# Mutating a minibinder against a Chitinophagaceae acylphosphatase

Target, an acylphosphatase from Chitinophagaceae: MTTTHLLISGKVQGVFYRISAKKMADQLGVKGWIRNTPDGNVEALLQGDQDIINRFIAWCKKGPDGAQVSSVQVATKDNTALLTAASFEIVS

Starting binder, 93 residues: SEEEREKIFKEMEKLLKAANAAVKYVPASEMRRILEKLKRFVKLVFKKLEKEAKNEYIHEKEVFFEDMLEEIERDIRKKERRERGGGGGEEED

Structure prediction before any mutation:
């Protein structure tokens, strides 16, 4: 079980990124959260198996059709007791 | 009811799409005023719907409409730049 933090930059707000990411996370079984940041980025915290997280990150690099993702910064920490959420949530 | 909520969502999406299309033809200052009214309208709708039902689907629709509003605001910002002469030929401030 790993916890991974993402900072997603580019044209990623106002392009339905969060709702598309929620759909993908639910399909993959990724838990955690995603939000828009005040400076125009998207931030996510992921919990799940590393293989599933890697598949989600691969999707994040593309995003939905309207997105133009310039970077996905990844920080992974093992053995963190961050989330026990049953699902992937869009937060503020 | 679920059918009533879906009709509301369809009509609201139609309204916001029409507003976004209008950005090309309407002065940015007027579109800014329209956008603020649309933001208040969307907020009111979801405040009412949350009283009836609080579930993941309604929250996801709220996020969907937030992104539609942000799309409109982004297009307005582009038009504001053009009107100030960012993209125009003969600009006078």
């Amino acid at each position: 079980m790993t916890t991974t933090h993402l900072l997603i930059s580019g044209k990623v707000q106002g392009v339905f990124y969060r709702i598309s990411a929620k759909k993908m996370a639910d399909q993959l079984g990724v838990k955690g959260w995603i939000r828009n940041t005040p400076d125009g980025n998207v931030e996510a915290l992921l919990q799940g198996d590393q293989d599933i997280i890697n598949r989600f990150i691969a999707w994040c690099k593309k995003g939905p059709d309207g997105a133009q993702v310039s970077s996905v910064q990844v920080a992974t920490k093992d053995n963190t007791a961050l989330l026990t959420a049953a699902s992937f949530e869009i937060v503020s | 009811s679920e059918e009533e909520r879906e009709k509301i969502f369809k009509e609201m999406e139609k309204l916001l799409k029409a507003a976004n299309a209008a950005v090309k033809y309407v002065p940015a200052s007027e579109m800014r005023r329209i956008l603020e009214k649309l933001k208040r309208f969307v907020k009111l709708v979801f405040k009412k719907l949350e009283k009836e039902a609080k579930n993941e689907y309604i929250h996801e629709k709220e996020v969907f409409f937030e992104d539609m509003l942000e799309e409109i605001e982004r297009d307005i910002r582009k038009k504001e730049r053009r009107e100030r002469g960012g993209g125009g030929g003969e600009e006078e401030d």

The target site comprised loop residues Lys11, Gln13, Gly14, Val15, Phe16 and Ile90, helical residues Tyr17, Arg18, Ile19 and Lys22, and strand residue Asn36. The binder faced it with its third helix. All structures and binding effects here were computed, and none was measured experimentally.

## 1. Lysine 39 to arginine, phenylalanine 64 to glutamate

This variant was built from the starting design, the first lead, and was predicted to bind about equally well. Binder position 39, on the second helix, made no lasting target contact with either side chain. Glu64 lay against target Phe16 as Phe64 had, suggesting that an aromatic ring was not essential there. Neither mutation was kept.

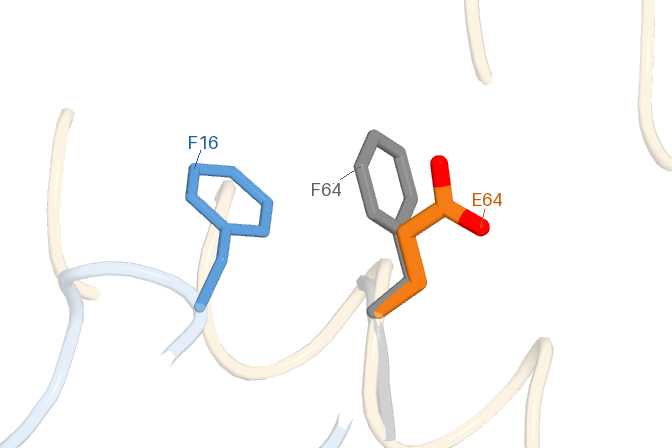
Phenylalanine 64 to glutamate beside target Phe16, with the old side chain gray, the new one orange and target residues blue. Only one of the repeated predictions is pictured each time, with dashes for its possible hydrogen bonds; a bond that most other predictions lack is treated as absent in the text.

## 2. Glutamate 70 to serine, glutamate 71 to threonine

Against the current lead, this pair likely lost on binding. Binder Glu70 had rested on target Gly14, which the shorter serine only grazed. Thr71 gained a hydrogen bond to the Gly14 backbone. Lost packing may have outweighed that bond, but the two effects were not separated.

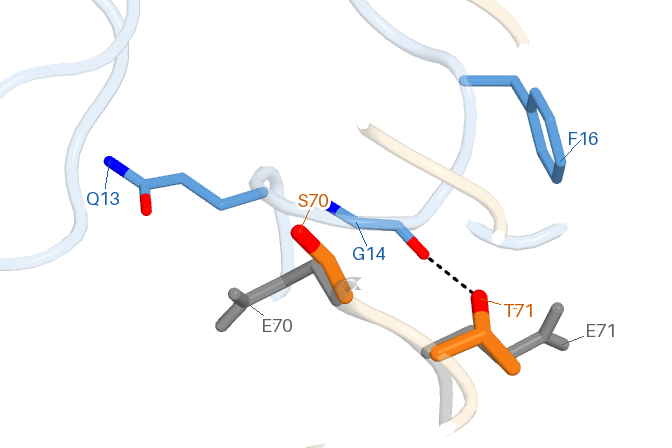
Glutamate 70 to serine and glutamate 71 to threonine near target Gln13, Gly14 and Phe16.

## 3. Glutamate 71 to methionine

Relative to the current lead, this mutation gave an equivalent predicted binder and was not kept. Binder Glu71 had brushed target Gly14 and Phe16, and methionine brushed only Gly14. At this edge of the interface, a hydrophobic chain apparently found little to bury.

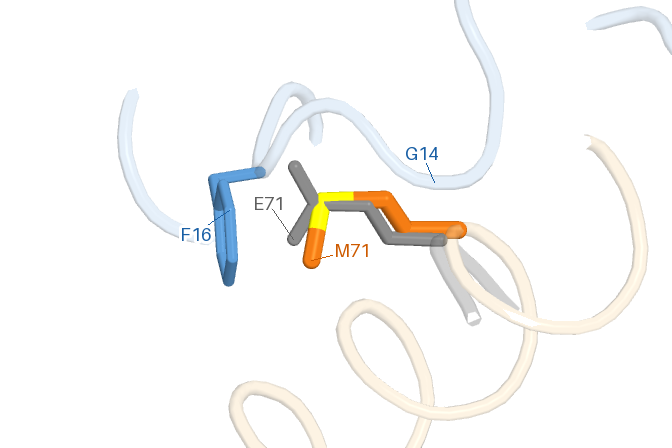
Glutamate 71 to methionine near target Gly14 and Phe16.

## 4. Glutamate 60 to arginine

In this binder, arginine 60 sharply reduced predicted binding. Glu60 had leaned on target Ile19 and Lys22, whereas the variant could not be placed reliably on the target. A positive charge beside Lys22 was a plausible cause, even though the glutamate had itself sat near the like-charged target Asp26.

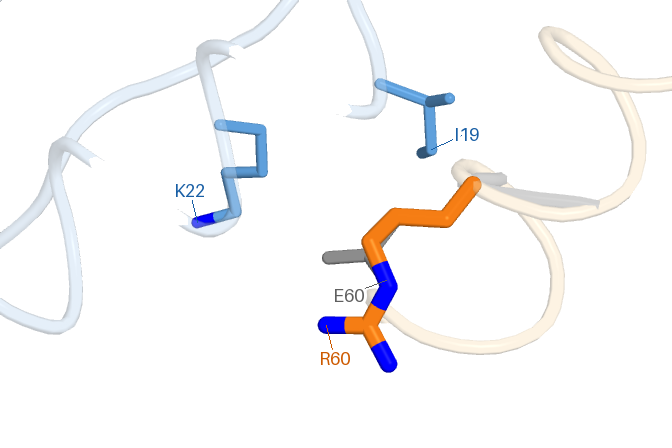
Glutamate 60 to arginine, overlaid on the earlier design's pose beside target Ile19 and Lys22.

## 5. Glutamate 60 to tryptophan, phenylalanine 64 to methionine

Built from the current lead, this variant was by far the weaker predicted binder. The original residues had covered target Ile19, Lys22 and Phe16, but now no dependable binding pose emerged. Since position 64 had accepted glutamate in variant 1, the bulky tryptophan was the likelier culprit, though it was not tested alone.

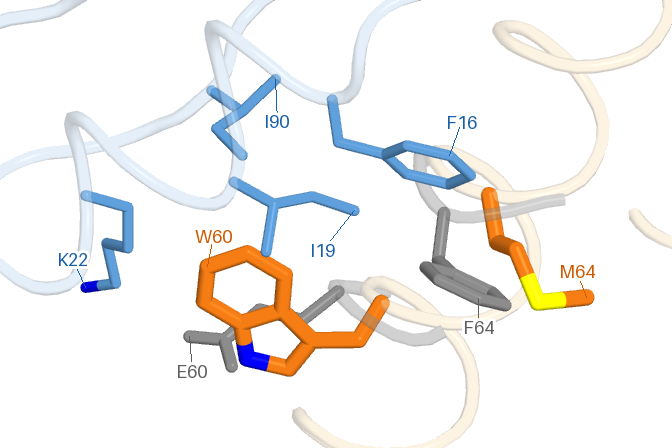
Glutamate 60 to tryptophan and phenylalanine 64 to methionine with target Phe16, Ile19, Lys22 and Ile90.

## 6. Aspartate 67 to valine

Against the current lead, valine 67 likely lost heavily on binding. Binder Asp67 had nestled against target Gly14 and Phe16, hydrogen-bonded to the Phe16 backbone and formed a salt bridge with Arg18. Valine's side chain could supply neither polar interaction, which probably explained why the complex no longer had a well-defined arrangement.

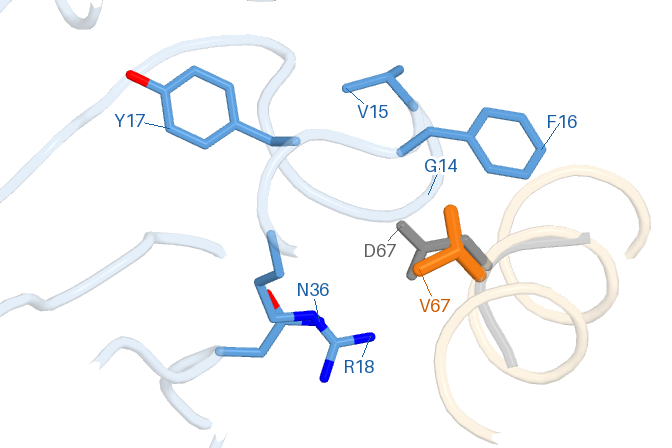
Aspartate 67 to valine, overlaid on the earlier design's pose near target Gly14, Phe16 and Arg18.

## 7. Arginine 74 to isoleucine

Relative to the current lead, isoleucine 74 made a poorer predicted binder. Arg74 had lain along target Lys11 and hydrogen-bonded to the backbone of Gln13 and Gly14, while isoleucine merely skimmed Gln13. Arginine's reach and hydrogen-bond donors seemed to be worth more than the cost of its like charge near Lys11.

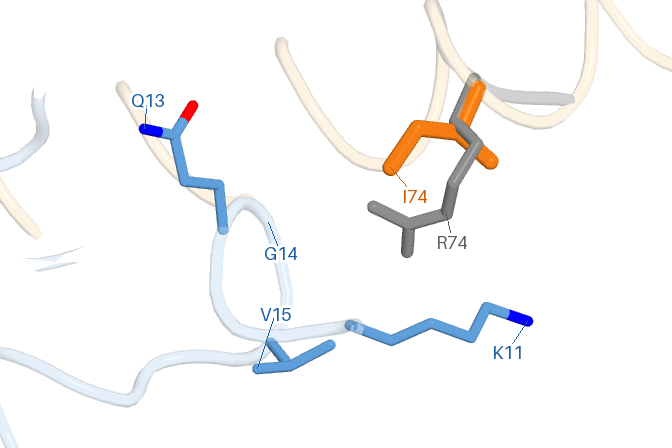
Arginine 74 to isoleucine near target Lys11, Gln13 and Gly14.

## 8. Glutamate 60 to isoleucine, glutamate 71 to aspartate

Together, these mutations reduced predicted binding. Binder Ile60 kept the contact with target Lys22 but lost the one with Ile19. Asp71 stayed peripheral, just reaching Gly14. Either change could have contributed to the decline.

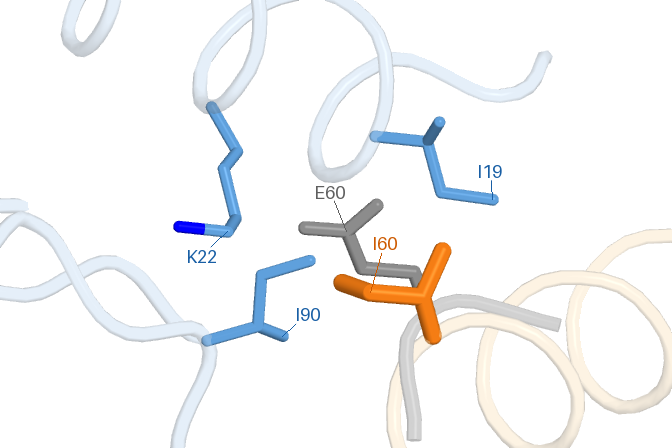
Glutamate 60 to isoleucine near target Ile19, Lys22 and Ile90.

## 9. Glutamate 70 to glutamine

This variant was built from the current lead and was the stronger predicted binder. Gln70 preserved the packing on target Gly14 and added a hydrogen bond to its backbone. An amide can donate to a backbone carbonyl where a carboxylate cannot, which likely explained the gain. Elsewhere, binder Glu60 no longer sat near target Asp26. The variant became the current lead.

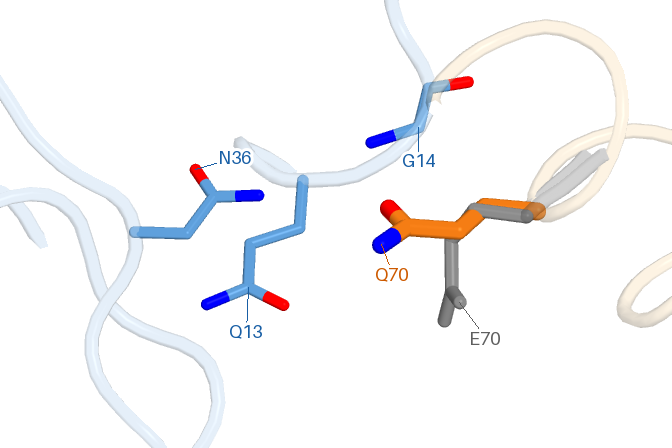
Glutamate 70 to glutamine near target Gln13, Gly14 and Asn36.

## 10. Glutamate 56 to serine, glutamate 60 to isoleucine

Against the current lead, this pair likely tied on binding. Both binder glutamates had formed salt bridges with target Lys22. Ser56 made no lasting contact, and Ile60 rested on Lys22 without reaching Ile19. Binder Phe64 picked up Ile19, while Val63 lost target Arg18. The Lys22 salt bridges thus appeared dispensable in this combination, which was not kept.

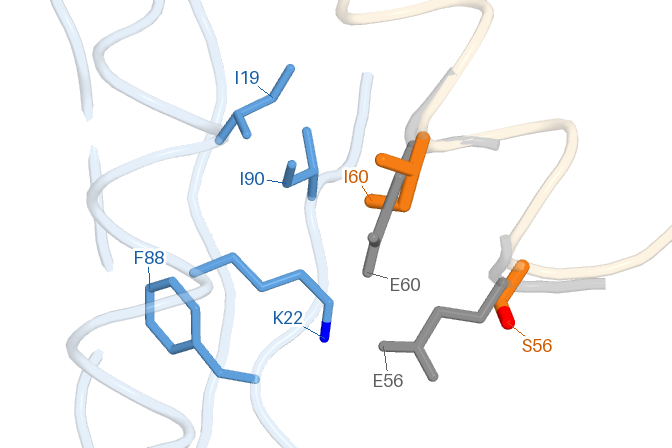
Glutamate 56 to serine and glutamate 60 to isoleucine near target Ile19, Lys22, Phe88 and Ile90.

## 11. Histidine 59 to isoleucine, glutamate 71 to phenylalanine

Relative to the current lead, these mutations made a much poorer predicted binder. His59 had hydrogen-bonded to the backbone of target Ile90, and isoleucine lost touch with the target. Phe71 only grazed Gly14, and binder Glu60 slipped off Ile19. The missing histidine bond was a reasonable suspect, but harm from the phenylalanine could not be excluded.

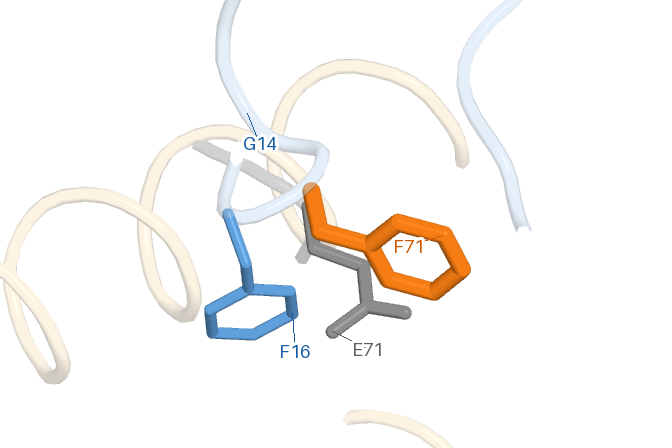
Glutamate 71 to phenylalanine near target Gly14 and Phe16.

## 12. Tyrosine 57 to arginine, glutamate 60 to leucine

In this binder, the pair boosted predicted binding. Position 57 had no persistent target contact before or after. Leu60 traded the salt bridge for packing against both target Ile19 and Lys22, whose hydrocarbon stem offers a nonpolar surface. Binder Glu56 kept its Lys22 salt bridge but lost its packing there and its proximity to target Asp26, and Val63 stopped packing against Arg18.

Leucine, branching farther from the backbone than isoleucine, may have fitted this patch better, although its effect was not isolated. Both mutations entered the current lead.

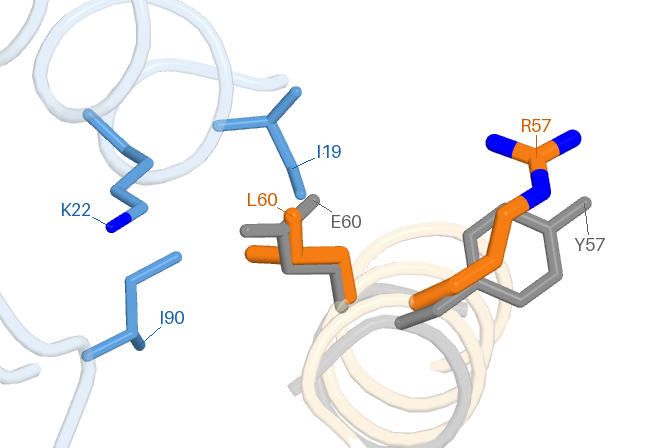
Tyrosine 57 to arginine and glutamate 60 to leucine near target Ile19, Lys22 and Ile90.

## 13. Leucine 60 to lysine, arginine 74 to asparagine

Built from the current lead, this variant was predicted to bind far more weakly. Lys60 lost target Ile19 and set a positive charge against Lys22. Asn74 held the Gln13 backbone but reached neither Gly14 nor Lys11, and binder Gln70 lost its Gly14 hydrogen bond. Both mutations echoed earlier setbacks at these positions, so both may have hurt.

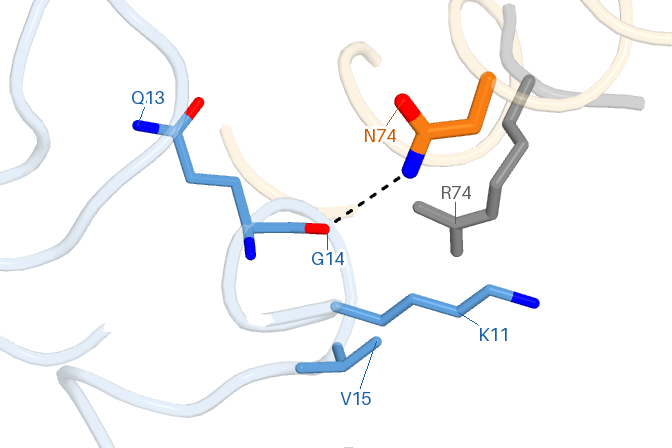
Arginine 74 to asparagine near target Lys11, Gln13 and Gly14.

## 14. Aspartate 67 to glutamate

Against the current lead, glutamate 67 likely lost on binding by a wide margin. It retained the aspartate's interactions and even added backbone hydrogen bonds to target Gly14 and Val15, so its own contacts did not explain the result. Elsewhere, binder Leu60 left target Ile19, Phe64 met that residue, and Lys78 approached target Lys11. The extra methylene may have shifted the whole helix.

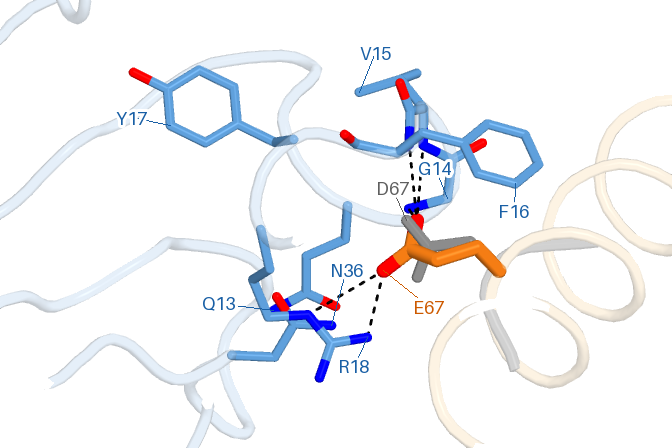
Aspartate 67 to glutamate near target Gly14, Val15, Phe16 and Arg18.

## 15. Glutamate 56 to tyrosine

Relative to the current lead, tyrosine 56 made a poorer predicted binder. It replaced the salt bridge to target Lys22 with packing and hydrogen-bonded to the Ile90 backbone, but binder Leu60 lost its contact with Lys22. Because serine had been tolerated in variant 10, interference by the ring seemed a better explanation than the missing charge alone.

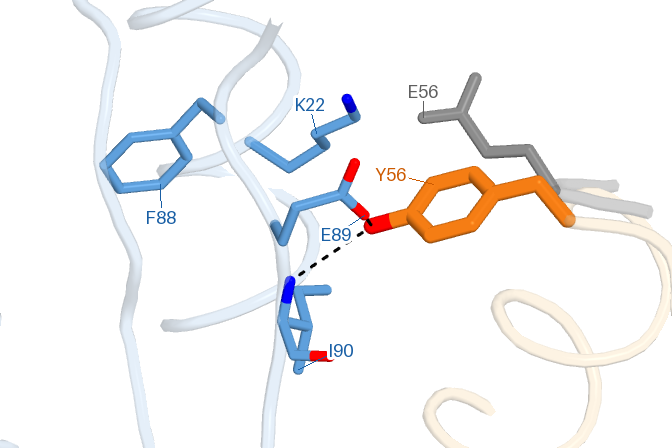
Glutamate 56 to tyrosine near target Lys22, Phe88, Glu89 and Ile90.

## 16. Glutamate 56 to asparagine, aspartate 67 to asparagine

These mutations greatly reduced predicted binding, leaving no trustworthy pose. They removed the charges that had paired with target Lys22 and Arg18. Given the sensitivity of binder position 67, neutralizing it probably mattered more, though the pair was only tested together.

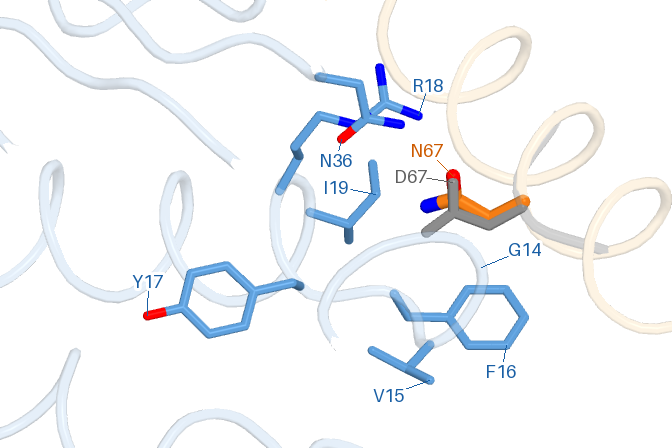
Aspartate 67 to asparagine, overlaid on the earlier design's pose near target Gly14, Phe16 and Arg18.

## What the target favored

Variant 12 was the best design overall, carrying tyrosine 57 to arginine, glutamate 60 to leucine and glutamate 70 to glutamine. It had a confidently modelled interface and was predicted to bind far better than the start.

Final binder: SEEEREKIFKEMEKLLKAANAAVKYVPASEMRRILEKLKRFVKLVFKKLEKEAKNERIHLKEVFFEDMLQEIERDIRKKERRERGGGGGEEED

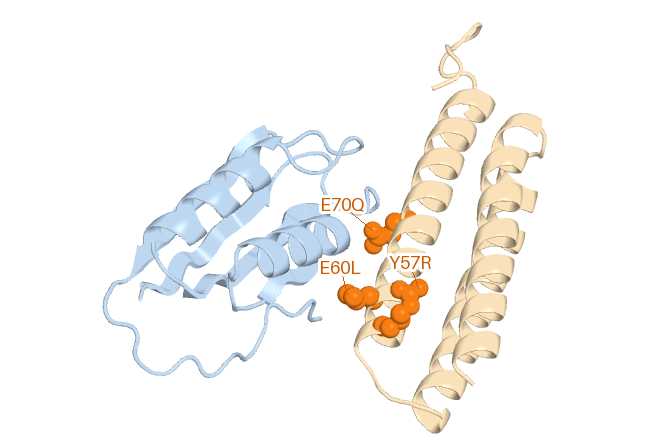
The final complex, with the target pale blue, the binder pale orange and side chains that differ from the start as orange spheres.

The predictions favored polar side chains matched to the backbone of the target's Gln13–Phe16 loop: a short, charged aspartate at binder position 67, which also paired with Arg18, a glutamine amide at 70 and a long arginine at 74. Farther along, they favored leucine at 60 over target Ile19 and Lys22, and retaining His59 for its bond to Ile90. Binder Glu56 and Glu66 paired with target Lys22 and Arg18, while Val63 covered Ile19 and Ile90, and Phe64 and Met68 covered Phe16.

The predictions argued against replacing binder Asp67, even conservatively, shortening Arg74, or placing positive charge at 60 or bulky rings at 56 and probably 60. No mutation tried at the peripheral position 71 brought a gain, and extra hydrogen bonds did not help when neighboring packing was lost.